# Editing a nanobody against an SOS-response transcriptional repressor

A phenylalanine near the end of the target chain offered an aromatic ring to two loops of a nanobody (VHH). The target was an SOS-response transcriptional repressor, or possibly one domain of it. All structures and binding changes described here were predicted by computation, and none was confirmed by measurement.

Target sequence: MTESIVARNTKRIIDEKCYNKGAIGRKAGYDIKKFSNMLHGRKIITDIDVFNIANALEVEPNELFKE

Starting nanobody: QVQLVESGGGPVEAGGSLRLSCAASGRTDSISFMAWFRQAPGKEREFLSVLLPRVPFTSIADSVKGRFTMSRDPAKITVYLQMNGLKPEDTAVYYCAAKRSLSVDYYSSPEDYDDWGQGTQVTVSS

Structure prediction before any mutation:
């Protein structure tokens, strides 16, 4: 299964900065189940989700699209 | 349905600059990505740049990085491609494209896009 580039980068940044996944999801406005589904490809990630996630991670949106 | 109209093409001397515009109309609320592609004679369409109209994300293909810049007008669904330092190799028909899927995955292939403009010719003389 091909992983979303945004999901991959979100997981990478969480790991690199030693963030708590649940805390980031809540900061982005999601319950933990919805956020987990986004990160594992069970729910699509939209442009608004990119905005919310980038703000929660305190990065520019472009950081979520790094290859 | 989204209609896209490109403008700003034409002849230009090598080293010169052009600014292309693409105005979107119709059901624009469904657009996730807007992108520029180009097609040189005998070649396939080449991805140049993309942005999200509602989020400050922009990406530029490595082949034109530093020379081309993509931007948008948030007051209307219009995107621009500023092309500087033009070379004869940049001669092509330039196309604007829009993706209507809400997913932000996959944006660099022509198959990712639902709506296309008719194209605007850019011809760079040496």
């Amino acid at each position: 299964m091909t992983e979303s580039i945004v999901a991959r980068n979100t997981k990478r940044i969480i790991d690199e900065k030693c963030y708590n996944k649940g805390a980031i999801g809540r900061k982005a406005g999601y319950d933990i189940k919805k956020f987990s589904n986004m990160l594992h490809g069970r729910k699509i990630i939209t442009d608004i989700d990119v905005f919310n996630i980038a703000n929660a991670l305190e990065v520019e949106p472009n950081e979520l699209f790094k290859e | 349905q989204v209609q896209l109209v490109e403008s700003g093409g034409g002849p230009v001397e090598a080293g010169g600059s052009l600014r292309l515009s693409c105005a979107a109309s119709g059901r624009t609320d469904s657009i996730s990505f807007m992108a520029w592609f180009r097609q040189a004679p005998g070649k396939e369409r080449e991805f140049l740049s993309v942005l999200l109209p509602r989020v400050p994300f922009t990406s530029i293909a490595d082949s034109v990085k530093g020379r081309f810049t993509m931007s948008r007008d948030p007051a209307k669904i219009t995107v621009y491609l500023q092309m500087n330092g033009l070379k004869p190799e940049d001669t092509a028909v330039y196309y604007c494209a829009a993706k209507r899927s809400l997913s932000v995955d996959y944006y660099s292939s022509p198959e990712d896009y639902d709506d296309w403009g008719q194209g605007t010719q850019v011809t760079v003389s040496s």

Residues are numbered sequentially along each chain, without an antibody numbering scheme. Initially, the binder's Phe57 (CDR2), Val104 and Tyr107 (both CDR3) met that ring, target Phe65, while binder Arg54 formed a salt bridge with target Asp47. Each variant was compared with the parent sequence, meaning the best design up to that point.

## 1. Lys99Trp and Ser103Asn

In the binder's CDR3, Lys99 had no steady target contact, and Ser103 grazed target Ile44 and Ile45. Swapped into the parent sequence, these edits were predicted to impair binding severely. The variant could not be placed reliably. A bulky tryptophan may have disturbed the loop, but neither edit was tested alone.

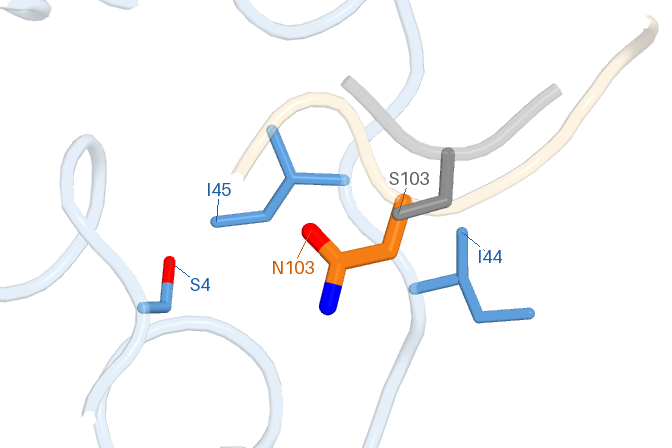
Ser103Asn beside target Ser4, Ile44 and Ile45, with the old side chain gray, the new one orange and target residues blue. Each close-up shows one of several predicted models, with close polar atoms joined by dashes; the discussion ignores those that don't recur across predictions.

## 2. Phe57Gly and Asp105Lys

Binder Phe57 rested against target Asn62 and Phe65, while Asp105 hydrogen-bonded to target Ser4 and the Ile5 backbone. The edits were expected to weaken the complex greatly, and no dependable arrangement emerged. Losing the ring and replacing a short hydrogen-bond acceptor with a long cation could both have hurt.

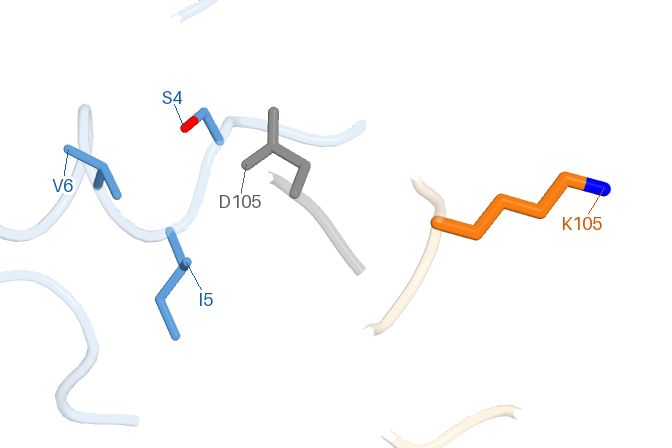
Asp105Lys, overlaid on the parent's pose, near target Ser4, Ile5 and Val6.

## 3. Leu52Gly and Leu102Met

Leu52 in CDR2 touched target Asp47, and Leu102 in CDR3 skimmed target residues Ile44 through Asp47. Predicted affinity was far lower than the parent's, and the binding geometry was uncertain. Glycine removes a side chain and frees the backbone, which may have loosened CDR2.

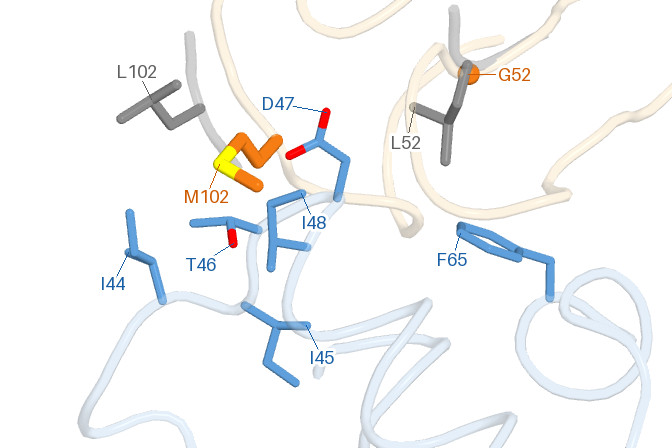
Leu102Met and Leu52Gly, overlaid on the parent's pose, with target Ile44 through Ile48 and Phe65.

## 4. Phe57Trp and Leu102Asn

These edits enlarged the binder ring lying against target Asn62 and Phe65 and put a polar group in place of the leucine near target Ile44 through Asp47. Versus the parent sequence, the variant was predicted to bind worse. Its placement was unresolved, leaving crowding at 57 and lost hydrophobicity at 102 as possible causes.

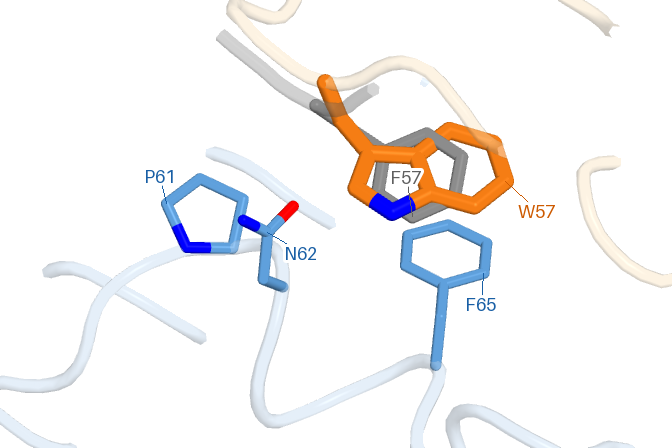
Phe57Trp beside target Pro61, Asn62 and Phe65.

## 5. Asp105Thr and Tyr106Phe

Binder Asp105 bonded to target Ser4 and the Ile5 backbone, and Tyr106 leaned on target Thr2. Per the model, the edits probably enhanced recognition, and both were kept.

The nanobody shifted. Thr105 touched target Thr2 and used its backbone to hydrogen-bond with Arg8, while Phe106 met target Glu67. Binder Phe33 and Leu52 gained contact with target Phe65, although Leu52 left Asp47 and Val55 left Asp47 and Pro61. Fuller burial of the target's ring may have outweighed those losses.

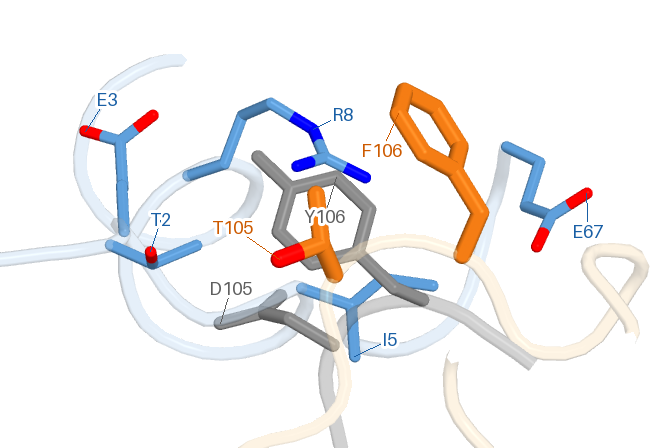
Asp105Thr and Tyr106Phe near target Thr2, Arg8 and Glu67, with the old binder overlaid on the new pose.

## 6. Ser103Asn and Phe106Tyr

Binder Ser103 only brushed target Ser4 and Ile44, and Phe106 lay against target Glu67. Of parent and variant, the better predicted binder was the variant, which became the new parent.

Asn103 settled against target Ile44 and hydrogen-bonded to the Ile45 backbone, while the restored Tyr106 reached both Arg8 and Glu67. Asparagine extends farther than serine and suits exposed backbone groups, which may have helped. The same edit had appeared in variant 1, so a poor pair need not rule out both its members.

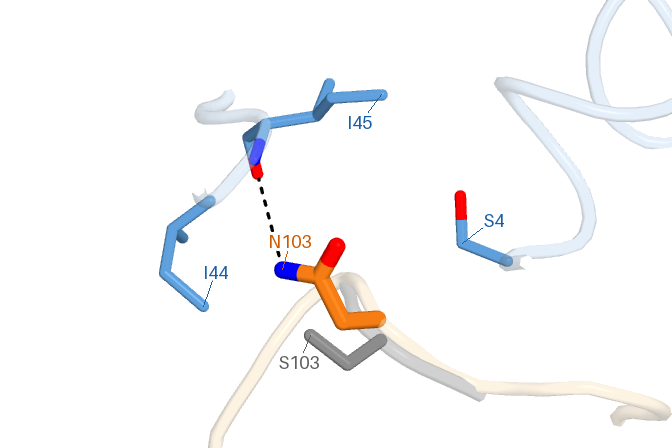
Ser103Asn beside target Ser4, Ile44 and Ile45.

## 7. Pro56Ile and Tyr106His

Pro56 in CDR2 sat against target Phe51 and Pro61, and binder Tyr106 spanned target Arg8 and Glu67. Introduced together, the edits sharply impaired predicted binding and left no trustworthy pose. Proline's rigidity may have shaped CDR2, and histidine offers less surface than tyrosine.

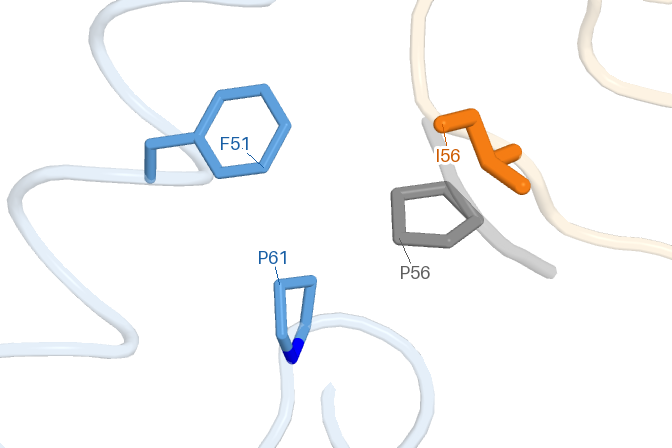
Pro56Ile beside target Phe51 and Pro61.

## 8. Phe33Ala and Thr105Asp

Phe33 in CDR1 contacted target Phe65, while binder Thr105 touched target Thr2 and bonded through its backbone to Arg8. The complex was expected to become much weaker, and its geometry could not be settled. Alanine gave up an aromatic contact, and the returning aspartate may have suited the shifted pose poorly.

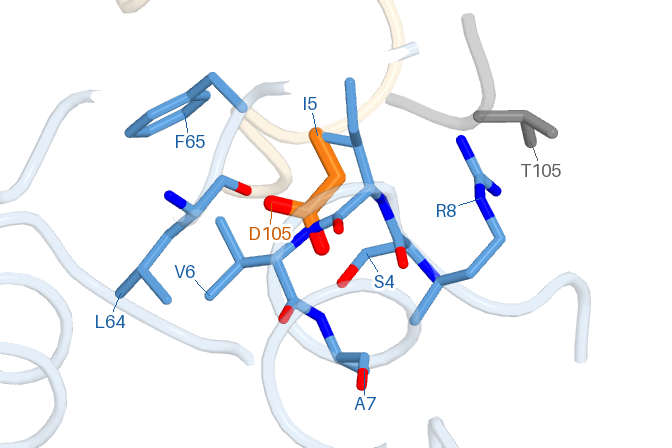
Thr105Asp, overlaid on the parent's pose, near target Ser4 through Arg8, Leu64 and Phe65.

## 9. Val55Ile and Ser109Asn

Val55 in CDR2 touched target Val50 and Phe65, whereas Ser109 in CDR3 had no lasting target contact. Computed affinity was higher than the parent's, and both edits were carried forward.

Ile55 kept those contacts and added target Phe51, although binder Pro56 lost Phe51 and Pro61. Asn109 stayed unengaged. Isoleucine's extra carbon plausibly filled the hydrophobic patch better, though an indirect effect from position 109 remained possible.

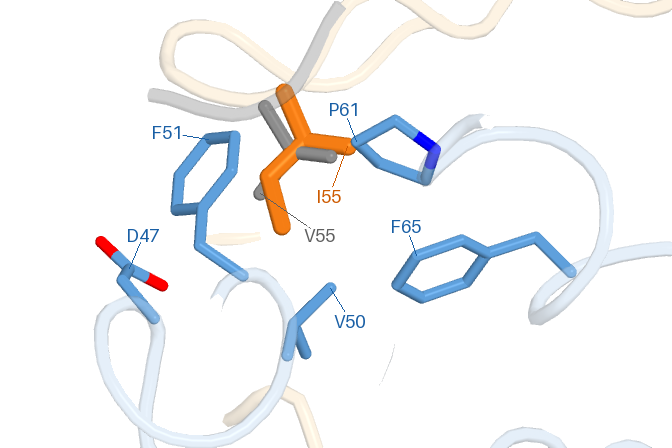
Val55Ile among target Asp47, Val50, Phe51, Pro61 and Phe65.

## 10. Pro56Thr and Asn103Trp

Binder Pro56 now only grazed target Asn62, while Asn103 touched target Ile44 and bonded to the Ile45 backbone. Relative to the parent, the variant was predicted to bind far worse.

Thr56 remained marginal, and Trp103 lay against target Thr2 and Ser4 instead. Binder Tyr107 gained a hydrogen bond to the target's Phe65 backbone, which apparently could not offset losing the asparagine's bond or the proline's rigidity.

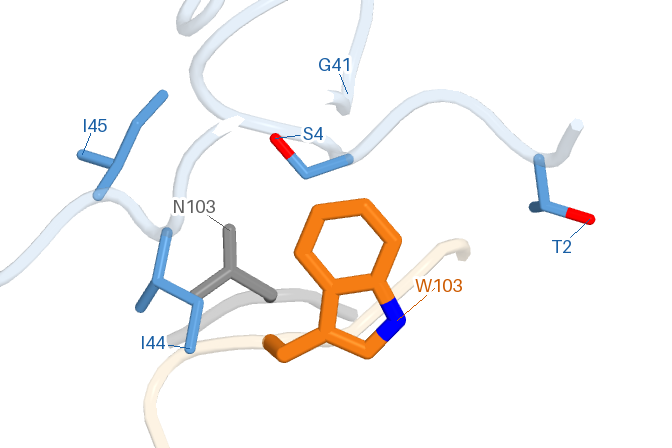
Asn103Trp with target Thr2, Ser4, Ile44 and Ile45.

## 11. Tyr106Asn and Tyr107Asn

Binder Tyr106 contacted target Arg8 and Glu67. Tyr107 lay against target Ile5 and Glu67 and bonded to the latter through its backbone. Per the model, recognition was probably badly impaired, and no reliable pose was found. Small amides likely could not replace the broad surfaces of the rings.

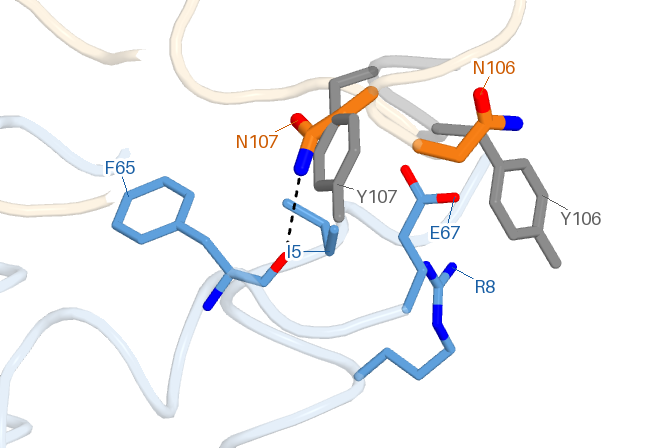
Tyr107Asn and Tyr106Asn near target Ile5, Arg8, Phe65 and Glu67.

## 12. Phe33Trp and Tyr106Arg

Binder Phe33 met target Phe65, and Tyr106 rested on target Arg8 and Glu67. Of the two sequences, the parent was by far the better predicted binder.

Trp33 still touched target Phe65, and binder Pro56 regained Phe51, but Arg106 hardly reached Arg8 or Glu67. Repulsion from Arg8 may have countered any attraction to Glu67, though the larger ring at 33 could also have contributed.

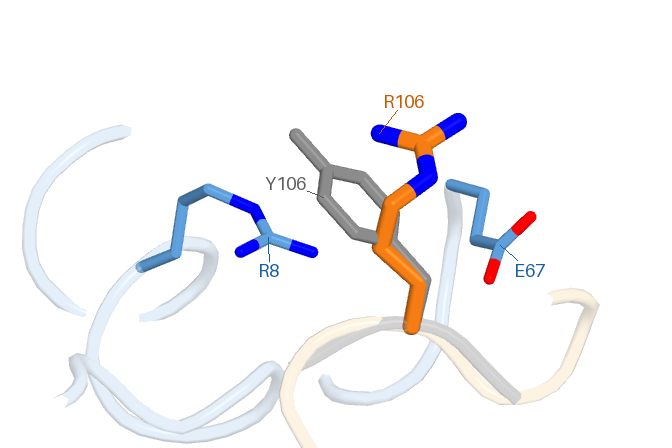
Tyr106Arg beside target Arg8 and Glu67.

## 13. Leu52Phe and Tyr107Lys

Binder Leu52 touched target Phe65, and Tyr107 engaged target Ile5 and Glu67. Placed in the parent, these edits caused a steep predicted loss of binding, with no credible pose. Lysine might complement Glu67 but would probably cover Ile5 poorly, and phenylalanine may have crowded position 52.

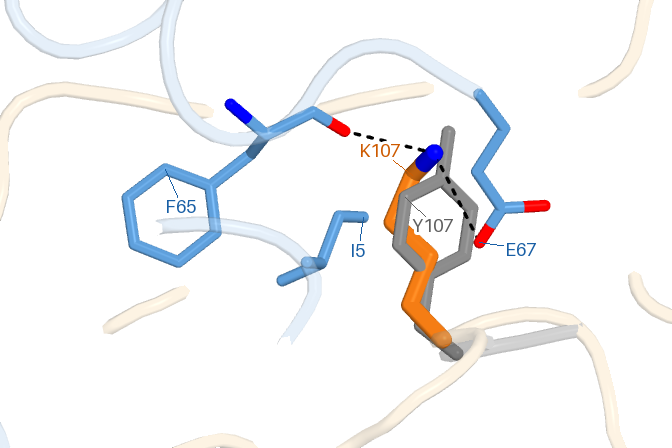
Tyr107Lys near target Ile5, Phe65 and Glu67.

## 14. Asn103Ile and Tyr107Asp

Binder Asn103 bonded to the target's Ile45 backbone, while Tyr107 lay along target Ile5 and Glu67. The edits were expected to weaken the complex substantially, and the model could not position the variant with confidence. Isoleucine's side chain cannot hydrogen-bond, and aspartate may have been repelled by Glu67.

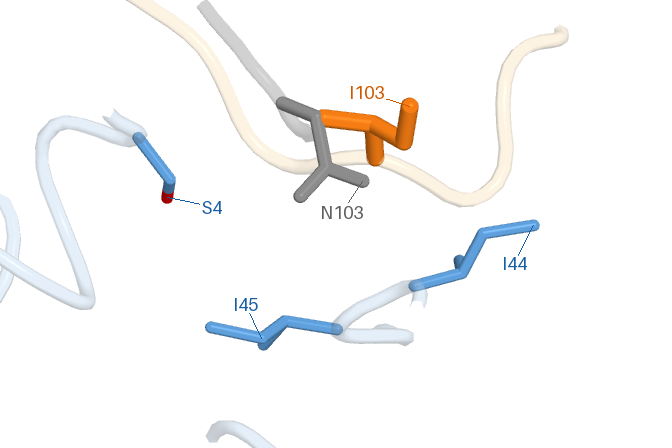
Asn103Ile beside target Ser4, Ile44 and Ile45.

## 15. Leu52Ile and Lys99Ile

Binder Leu52 contacted target Phe65, and Lys99 still lacked a steady target partner. Predicted affinity rose above the parent's, and both edits were retained.

Ile52 kept the Phe65 contact, and Ile99 made no stable one. Binder Ile55 gained target Asp47 and Pro56 recovered Phe51 and Pro61, while Tyr106 lost Arg8. The edited residues' own contacts did not explain the gain, but their branched side chains may have repositioned the loops.

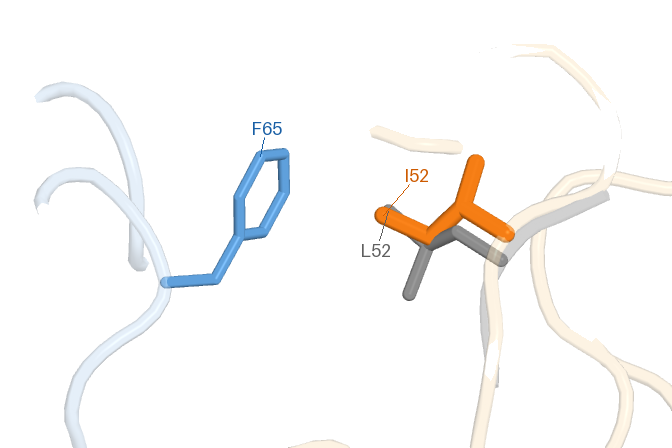
Leu52Ile beside target Phe65.

## 16. Tyr106Lys and Tyr107Leu

Binder Tyr106 touched target Glu67. Tyr107 contacted target Ile5, Phe65 and Glu67, hydrogen-bonding to the Phe65 backbone and, through its own backbone, to Glu67. Against the parent, the variant was modelled to bind much worse and lacked a dependable pose. Leucine kept hydrophobicity but lost the ring and hydroxyl, and lysine probably replaced the neighboring ring poorly.

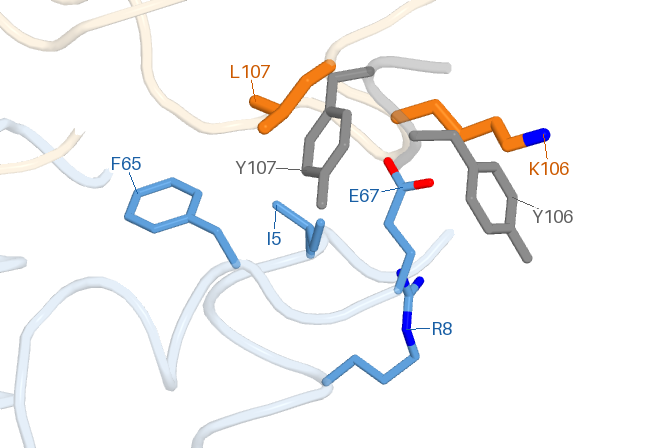
Tyr107Leu and Tyr106Lys near target Ile5, Arg8, Phe65 and Glu67.

## 17. Ile55Ala and Leu102Gly

Binder Ile55 covered target Asp47, Val50, Phe51 and Phe65, while Leu102 now rested against target Thr46, Asp47 and Phe65. Per the model, recognition probably suffered greatly, and the pose became uncertain. Shortening both side chains likely opened gaps around the target's ring.

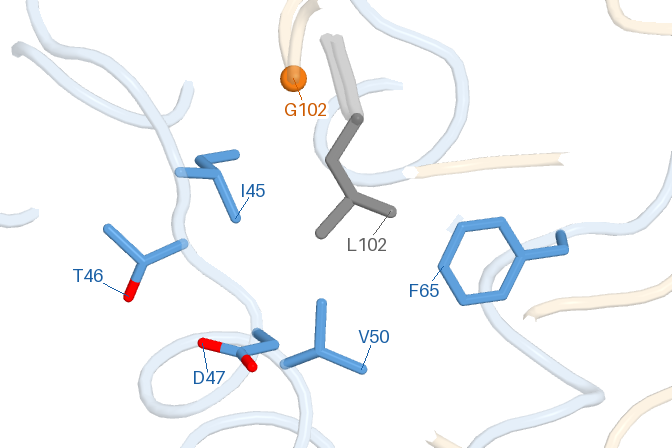
Leu102Gly, overlaid on the parent's pose, near target Ile45, Thr46, Asp47, Val50 and Phe65.

## The best design and what the target favored

Variant 15 was best overall, with a confidently modelled interface and far better predicted binding than the start. It carried Leu52Ile, Val55Ile, Lys99Ile, Ser103Asn, Asp105Thr and Ser109Asn.

Final nanobody: QVQLVESGGGPVEAGGSLRLSCAASGRTDSISFMAWFRQAPGKEREFLSVLIPRIPFTSIADSVKGRFTMSRDPAKITVYLQMNGLKPEDTAVYYCAAIRSLNVTYYSNPEDYDDWGQGTQVTVSS

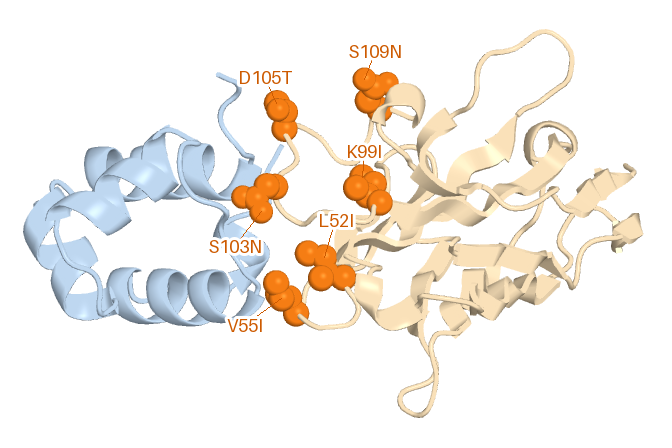
The final complex, with the target pale blue, the binder pale orange and side chains that differ from the start as orange spheres.

Because edits came in pairs, preferences at single positions remained inferences. The predictions favored enclosing target Phe65 with aromatic side chains at binder positions 33, 57 and 107 and aliphatic ones at 52, 55 and 102. Isoleucine at 55 also covered target Val50 and Phe51, beside Pro56 against Phe51 and Pro61.

Around this core, they favored compact, neutral polar residues: Asn103 for the target's Ile45 backbone and Thr105 for its Glu3 backbone. Target Glu67 was met by a ring at 106, by Tyr107 and by hydrogen bonds from Ser108. The unedited Arg54 formed a salt bridge with target Asp47, and Val104 paired its backbone with that of target Ile5.

The predictions argued against stripping the core down to glycine or alanine, enlarging 33, 52 or 57, and replacing Pro56 or Asn103. They also disfavored charge at 105 through 107 and the loss of either aromatic ring beside target Glu67.